Engineer: How does a small protein grip a surface where aromatic rings lie beside charged side chains? The target is the bleomycin resistance protein from Actinomycetota, and the design is an 88-residue minibinder.

Target sequence: MTVAFTPPVPILRVYDLDAARAFYLDYLGCTLDWEHRTGEQGPRYLQVSRGALVLHLSQHHGDGTPGTTVYVETRGVKDLHAELTAKDHPFLNPGLEHDEIGTCLTLVDPFGNHLRFNQP

Starting binder: MMYLALWYDPEYDLYHIEVLSVKEGQSVDMEVSEEEFNKVKKILEAAKKFVNKSGNIYKMKEDYYKKNGELKNLLEKLAKNSGLVLEV

Folding the sequences together gives this model.
Amino acid sequence: MTVAFTPPVPILRVYDLDAARAFYLDYLGCTLDWEHRTGEQGPRYLQVSRGALVLHLSQHHGDGTPGTTVYVETRGVKDLHAELTAKDHPFLNPGLEHDEIGTCLTLVDPFGNHLRFNQP
Amino acid sequence: MMYLALWYDPEYDLYHIEVLSVKEGQSVDMEVSEEEFNKVKKILEAAKKFVNKSGNIYKMKEDYYKKNGELKNLLEKLAKNSGLVLEV
Repeated sequence: MTVAFTPPVPILRVYDLDAARAFYLDYLGCTLDWEHRTGEQGPRYLQVSRGALVLHLSQHHGDGTPGTTVYVETRGVKDLHAELTAKDHPFLNPGLEHDEIGTCLTLVDPFGNHLRFNQP
Repeated sequence: MMYLALWYDPEYDLYHIEVLSVKEGQSVDMEVSEEEFNKVKKILEAAKKFVNKSGNIYKMKEDYYKKNGELKNLLEKLAKNSGLVLEV
């Protein structure tokens, strides 16, 4: 074997770092792993994570596509739903959906990016 | 909240205006002339009371955008010229 991939890390476009931090760190409970800045006033690029969920958040033009969806196979999706419902967050009203694919919780971030947490 | 990202690509000498309306769930990314880019930038810079700037990104409430007919009409025209629809 000469090529080995690690799990891909989605890059999501963000426009407002304060809103991104409120959603990904305060609401979703991710940890800020590192931040890169292109110059003092340039676009920021962040890695956030929660367990095995790793995301990049980019202010760079051309990174990500607004409205993109990230599918995350999830265990404990009902516990995640309960956790998020207990938080008073002005941007979200998430619900659980049940079908033959599984029990799914879809979050929409402040910029229209979708995180689809599904428990098969 | 509504975001405008004003961006210049020096490799191709292209000017971009991105518009995201969070409340309306709409986004467009438009290539514009330098003249159009500077006109939009001038309107945004003159509206410092209602428009917050961070780097190349301008942030405002949708209610302000709807009431700013000059900016709204210009951006809608630019979107239409690019074959896009912007309805906020």

Analyst: In general, rings favor nonpolar cover, while charges need polar partners to replace any water they lose. Every structure and outcome here is a computed prediction, not a measurement, and real binding may differ.

Engineer: What does Y3M do in the binder's first strand?

Analyst: It is a large predicted loss. Binder Y3 rests against target Y15, D16 and F111 and hydrogen-bonds to D16, whereas the mutant has no reliable placement. Methionine is hydrophobic, but probably cannot replace a flat ring tipped with a hydroxyl.

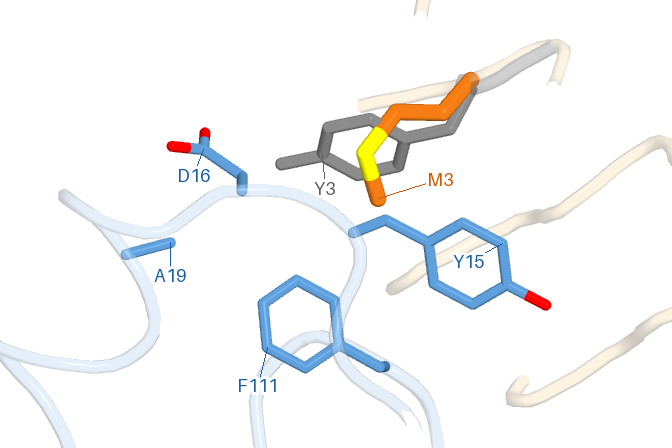
Y3M laid onto the baseline pose, with the old side chain gray, the new one orange, and target Y15, D16, A19 and F111 blue. Dashes in these pictures mark polar contacts in a single prediction; the discussion ignores those that don't recur across predictions.

Engineer: And E18L, in the second strand?

Analyst: The modelled interaction gets much weaker. Binder E18 forms a salt bridge with target R13 and both touches and hydrogen-bonds to H61. With leucine, no dependable arrangement emerges, plausibly because those polar groups lose their partner.

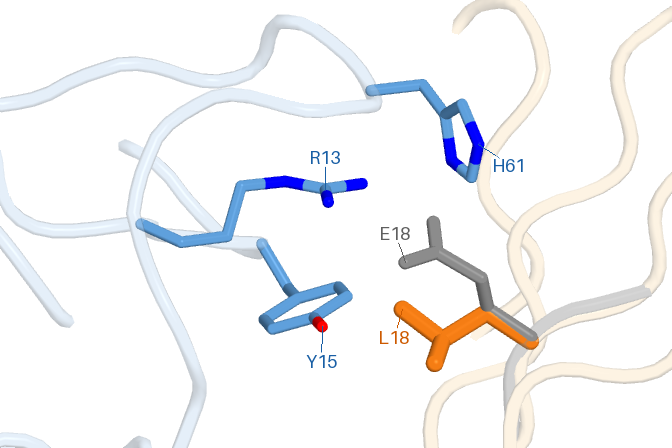
E18L overlaid on the baseline pose, beside target R13, Y15 and H61.

Engineer: How does Y3Q fare?

Analyst: It is computed to be strongly unfavorable, and the binder's position becomes uncertain. Glutamine could in principle donate a hydrogen bond to target D16, but it has no ring to lay against Y15 and F111.

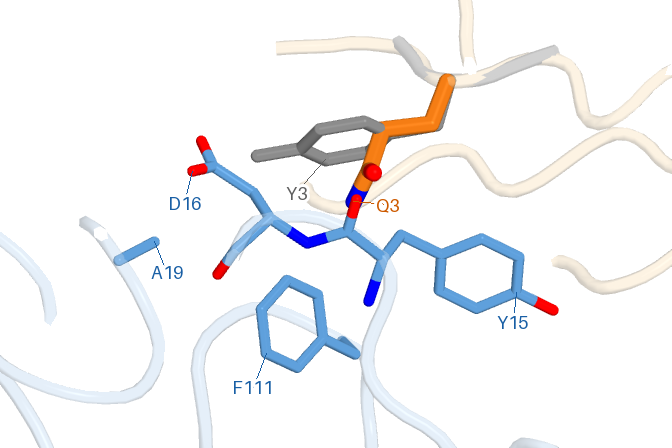
Y3Q superimposed on the baseline pose, near target Y15, D16 and F111.

Engineer: What about Y3L?

Analyst: It underperforms in silico by a wide margin. Tyrosine's contacts give way to an unresolved interface, suggesting that branched hydrophobic bulk is not enough beside the target's rings and D16.

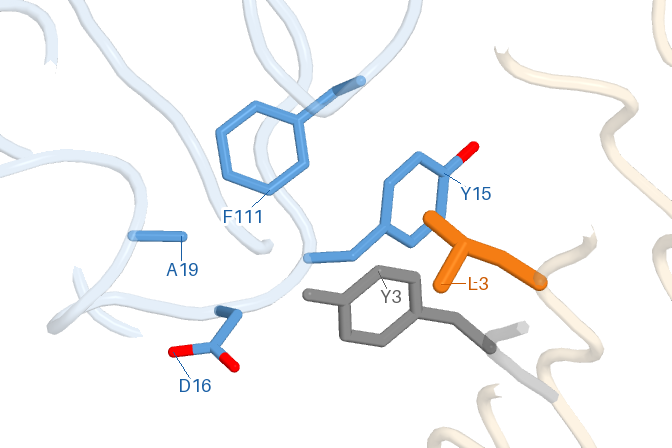
Y3L with target Y15, D16, A19 and F111.

Engineer: What happens with D29Q in the third strand?

Analyst: The prediction is essentially unchanged, so the baseline keeps aspartate. Binder D29 touches target H61, while glutamine finds no consistent partner. That contact appears to contribute little here.

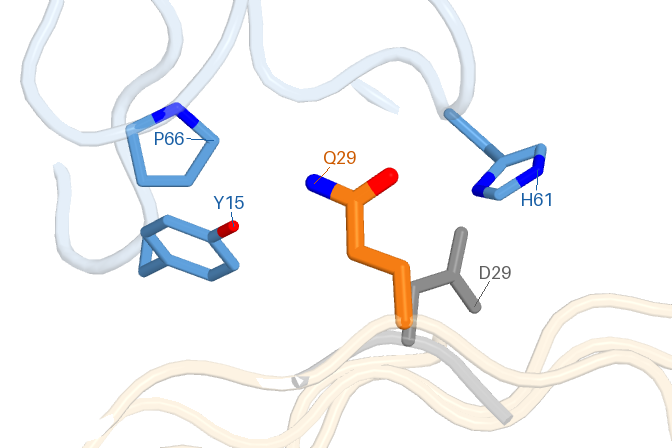
D29Q with target Y15, H61 and P66.

Engineer: How does Y3S compare with the baseline?

Analyst: It is expected to hurt greatly, and no trustworthy pose results. Serine retains a hydroxyl, but is probably too short to reach target D16 or cover Y15 and F111 as tyrosine does.

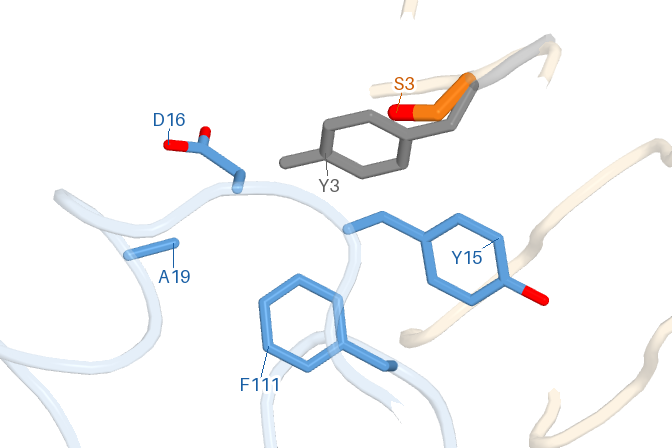
Y3S laid onto the baseline pose, beside target Y15, D16 and F111.

Engineer: And S54D, in the fourth strand?

Analyst: That is a predicted gain, and it becomes the baseline. Serine has no lasting target contact, whereas aspartate grazes target L17 and Q59. Binder I57 also picks up Q59, although binder E18 loses its hydrogen bond to target H61. The interface may be broadening, but such light contacts do not fully explain the gain.

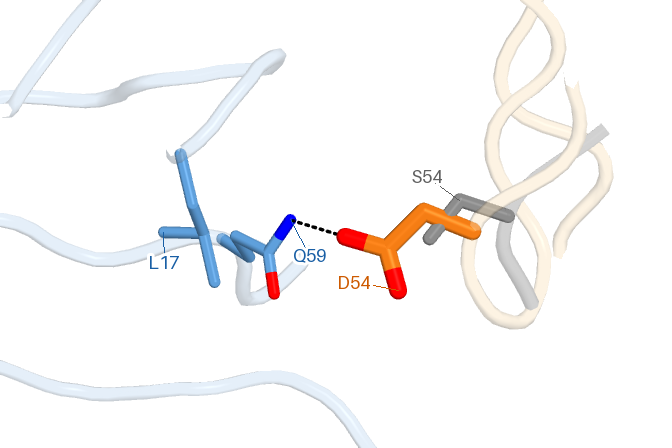
S54D with target L17 and Q59.

Engineer: With D54 in the binder, what does Y3Q do?

Analyst: Again the modelled interaction gets far weaker, with no credible placement. The new aspartate apparently cannot compensate for losing tyrosine's contacts with target Y15, D16 and F111.

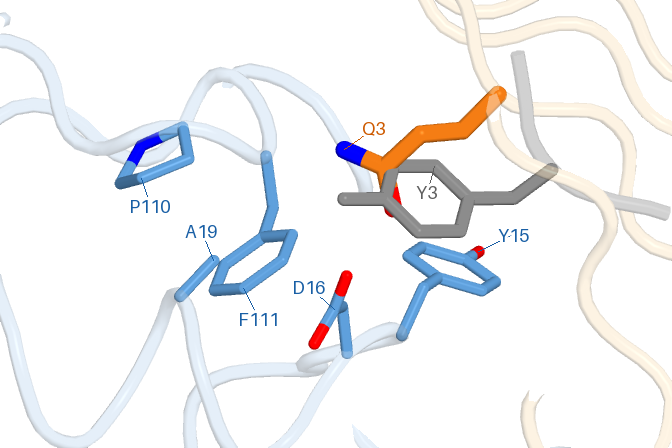
Y3Q with target Y15, D16, P110 and F111.

Engineer: What about W7Y, L20F and S27Y together, across the first three strands?

Analyst: This mutant greatly outperforms the baseline in silico, and all three substitutions carry forward. Binder W7 touches target P43, H60 and H61, while Y7 keeps only H61. Binder F20 adds target P66 to leucine's contacts with Y15 and F111. Binder Y27 covers target T65 and P66, where serine meets only P66. Meanwhile, binder E18 shifts its packing from target Y15 to H61.

Fuller cover of the proline is a plausible reason, since aromatic faces suit its ring, but no single substitution can take the credit.

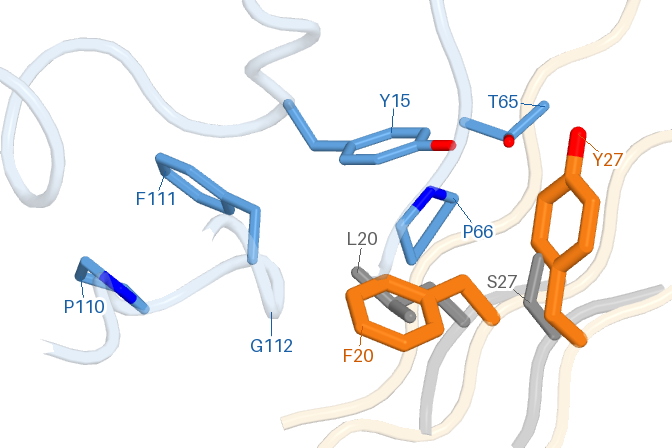
L20F and S27Y with target Y15, T65, P66 and F111.

Engineer: How does E18Y fare on that baseline?

Analyst: It is computed to be highly unfavorable. Binder E18 here pairs with target R13, hydrogen-bonds to Y15 and touches H61, while the mutant cannot be placed with confidence. Tyrosine, like leucine, lacks the negative charge, and its bulk may also crowd the site.

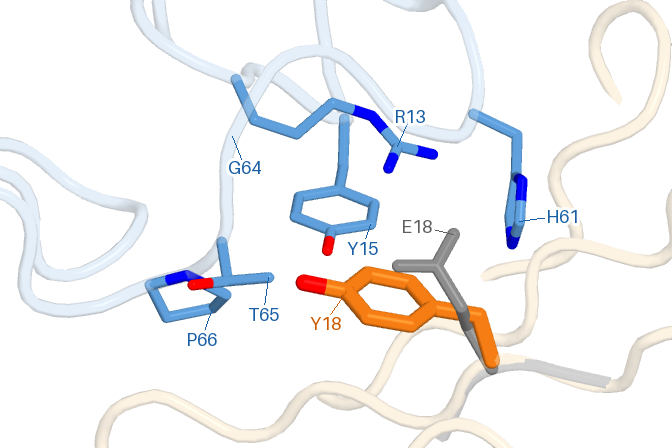
E18Y overlaid on the baseline pose, near target R13, Y15 and H61.

Engineer: Suppose D29Q, D54Y and K59Y come together?

Analyst: The result is a large predicted loss. In the baseline, binder D54 now forms a salt bridge with target R44 and a hydrogen bond with Q59. Tyrosine there touches L17, R44 and Q59 and hydrogen-bonds to R44, but offers no charge. In the fifth strand, K59Y trades a salt bridge with target D16 for a glancing contact. Binder Q29 touches target H61 without aspartate's hydrogen bond, and binder Y27 leaves target T65. The missing charge pairs are a likely cause, though the effects are not separated.

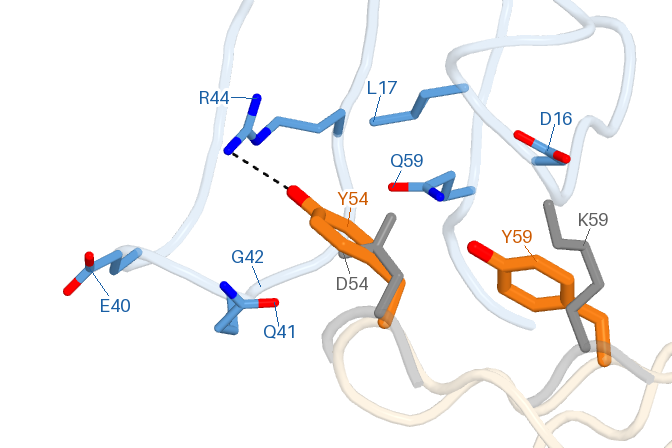
D54Y and K59Y with target D16, L17, R44 and Q59.

Engineer: What does I57V do in the fifth strand?

Analyst: It is expected to hurt considerably. Isoleucine spans target Y15 and Q59, while valine, a carbon shorter, reaches only Y15. Binder D54 loses its hydrogen bond to Q59 and approaches the like charge of target D16. It gains a bond to the target's L17 backbone, and binder K59 adds packing against D16, but these seem insufficient. Isoleucine may help keep this region aligned.

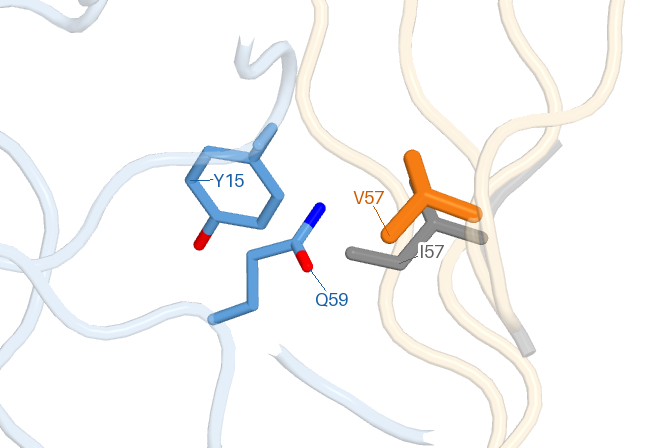
I57V with target Y15 and Q59.

Engineer: And the reversal D54S?

Analyst: The modelled interaction gets weaker. Aspartate's links to target R44 and Q59 disappear, and serine makes no persistent contact in their place. This single substitution supports the value of an acid near that arginine.

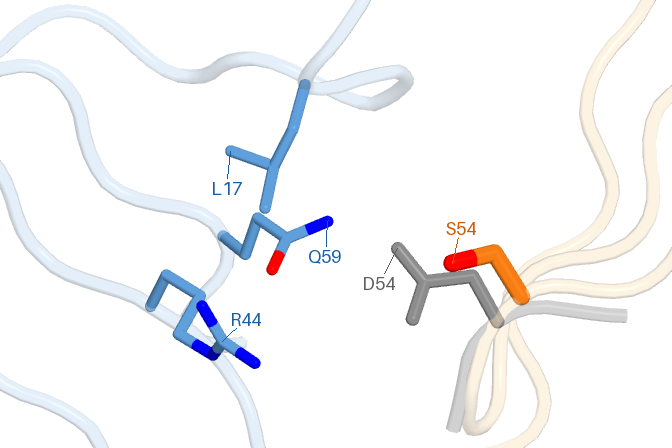
D54S with target L17, R44 and Q59.

Engineer: What comes of Y7A in the first strand?

Analyst: It is computed to be about neutral, and the baseline keeps Y7. Alanine touches target H61 as tyrosine does, so the ring seems dispensable here.

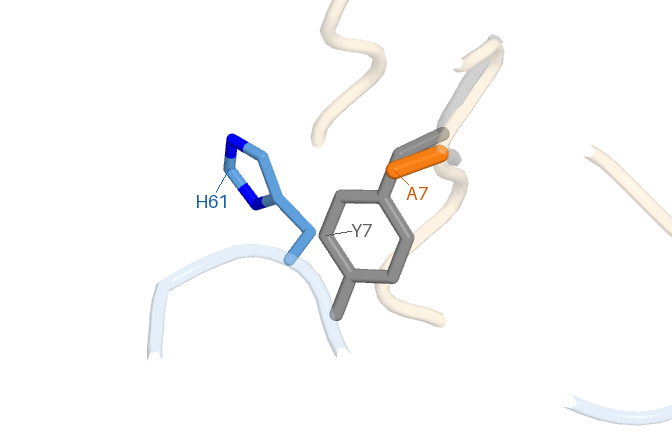
Y7A with target H61.

Engineer: How about Y3K?

Analyst: It underperforms severely in silico, leaving the pose undetermined. Lysine could in principle pair with target D16, but an opposite charge apparently does not replace the ring's fit against Y15 and F111.

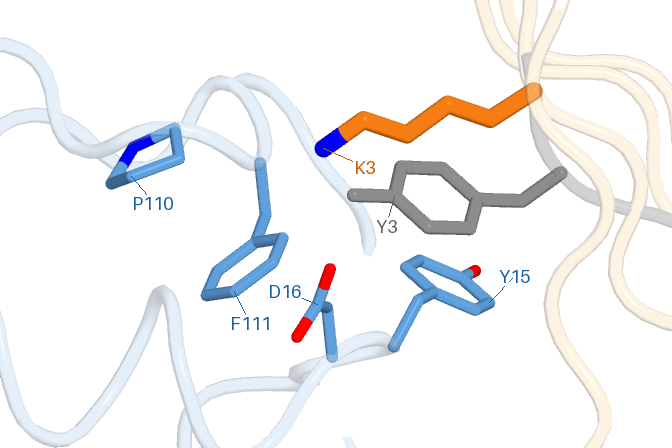
Y3K with target Y15, D16, P110 and F111.

Engineer: What does the reversal F20L do in the second strand?

Analyst: It is expected to help, and this mutant becomes the baseline. Both side chains touch target Y15, P66 and F111, so the contact differences lie elsewhere. Binder A5, V22 and K59 gain packing against target Y15, F111 and D16, respectively, while binder Y27 loses target T65. The smaller leucine may let its neighbors settle closer. This also suggests that the earlier triple mutant's gain comes from W7Y, S27Y or both.

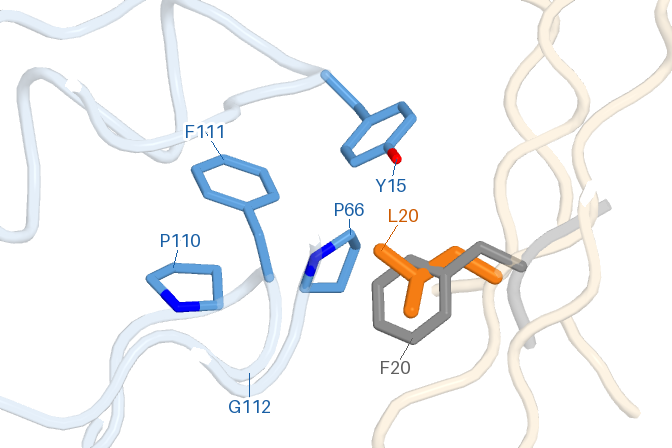
F20L with target Y15, P66 and F111.

Engineer: And H16T, E18Q and D54T together?

Analyst: They give a predicted loss. In the second strand, binder T16 hydrogen-bonds to target H61 where histidine packs against it. Binder Q18 hydrogen-bonds to target R13 and Y15 and still touches H61, but lacks the salt bridge. Binder T54 loses aspartate's hold on target R44 and Q59, and binder D29 loses its hydrogen bond to H61. Removing both acids probably matters, although the cost cannot be assigned to one substitution.

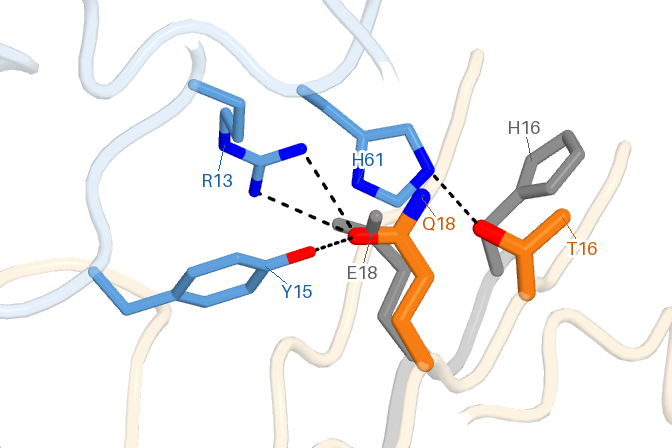
E18Q and H16T with target R13, Y15 and H61.

Engineer: Which design comes out best overall?

Analyst: The one carrying W7Y, S27Y and S54D, with leucine back at position 20. It far outperforms the start in silico, and its interface is predicted with confidence.

Final binder: MMYLALYYDPEYDLYHIEVLSVKEGQYVDMEVSEEEFNKVKKILEAAKKFVNKDGNIYKMKEDYYKKNGELKNLLEKLAKNSGLVLEV

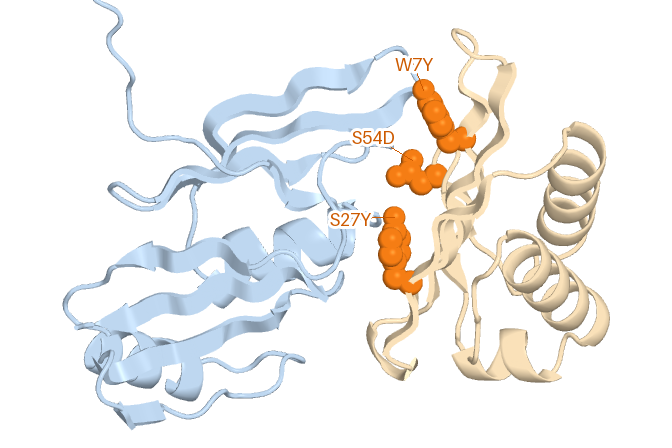
The whole final complex, with the target pale blue, the binder pale orange, and the side chains from W7Y, S27Y and S54D as orange spheres.

Engineer: So what does this target want from a binder?

Analyst: The predictions favor close packing around target Y15 and F111, supported by matched charges. Binder position 3 calls for tyrosine, whose ring meets both residues while its hydroxyl bonds to target D16. Leucine is preferred over phenylalanine at binder position 20, and isoleucine over valine at 57. Binder A5 and V22 add nonpolar cover, and Y27 lies against target P66, though their individual contributions are not isolated.

For charge, the predictions favor binder E18 opposite target R13 and binder D54 opposite target R44. Binder K59 opposite target D16 fits the pattern, with less direct evidence. Near target H61 there seems to be more latitude, since binder Y7A and D29Q are each roughly neutral where they appear alone.

The changes to avoid are nonaromatic replacements at binder position 3, leucine or tyrosine at 18, a shorter side chain at 57, and loss of the charge pairs. A larger side chain is not automatically expected to bind more tightly, because its neighbors must still reach the target.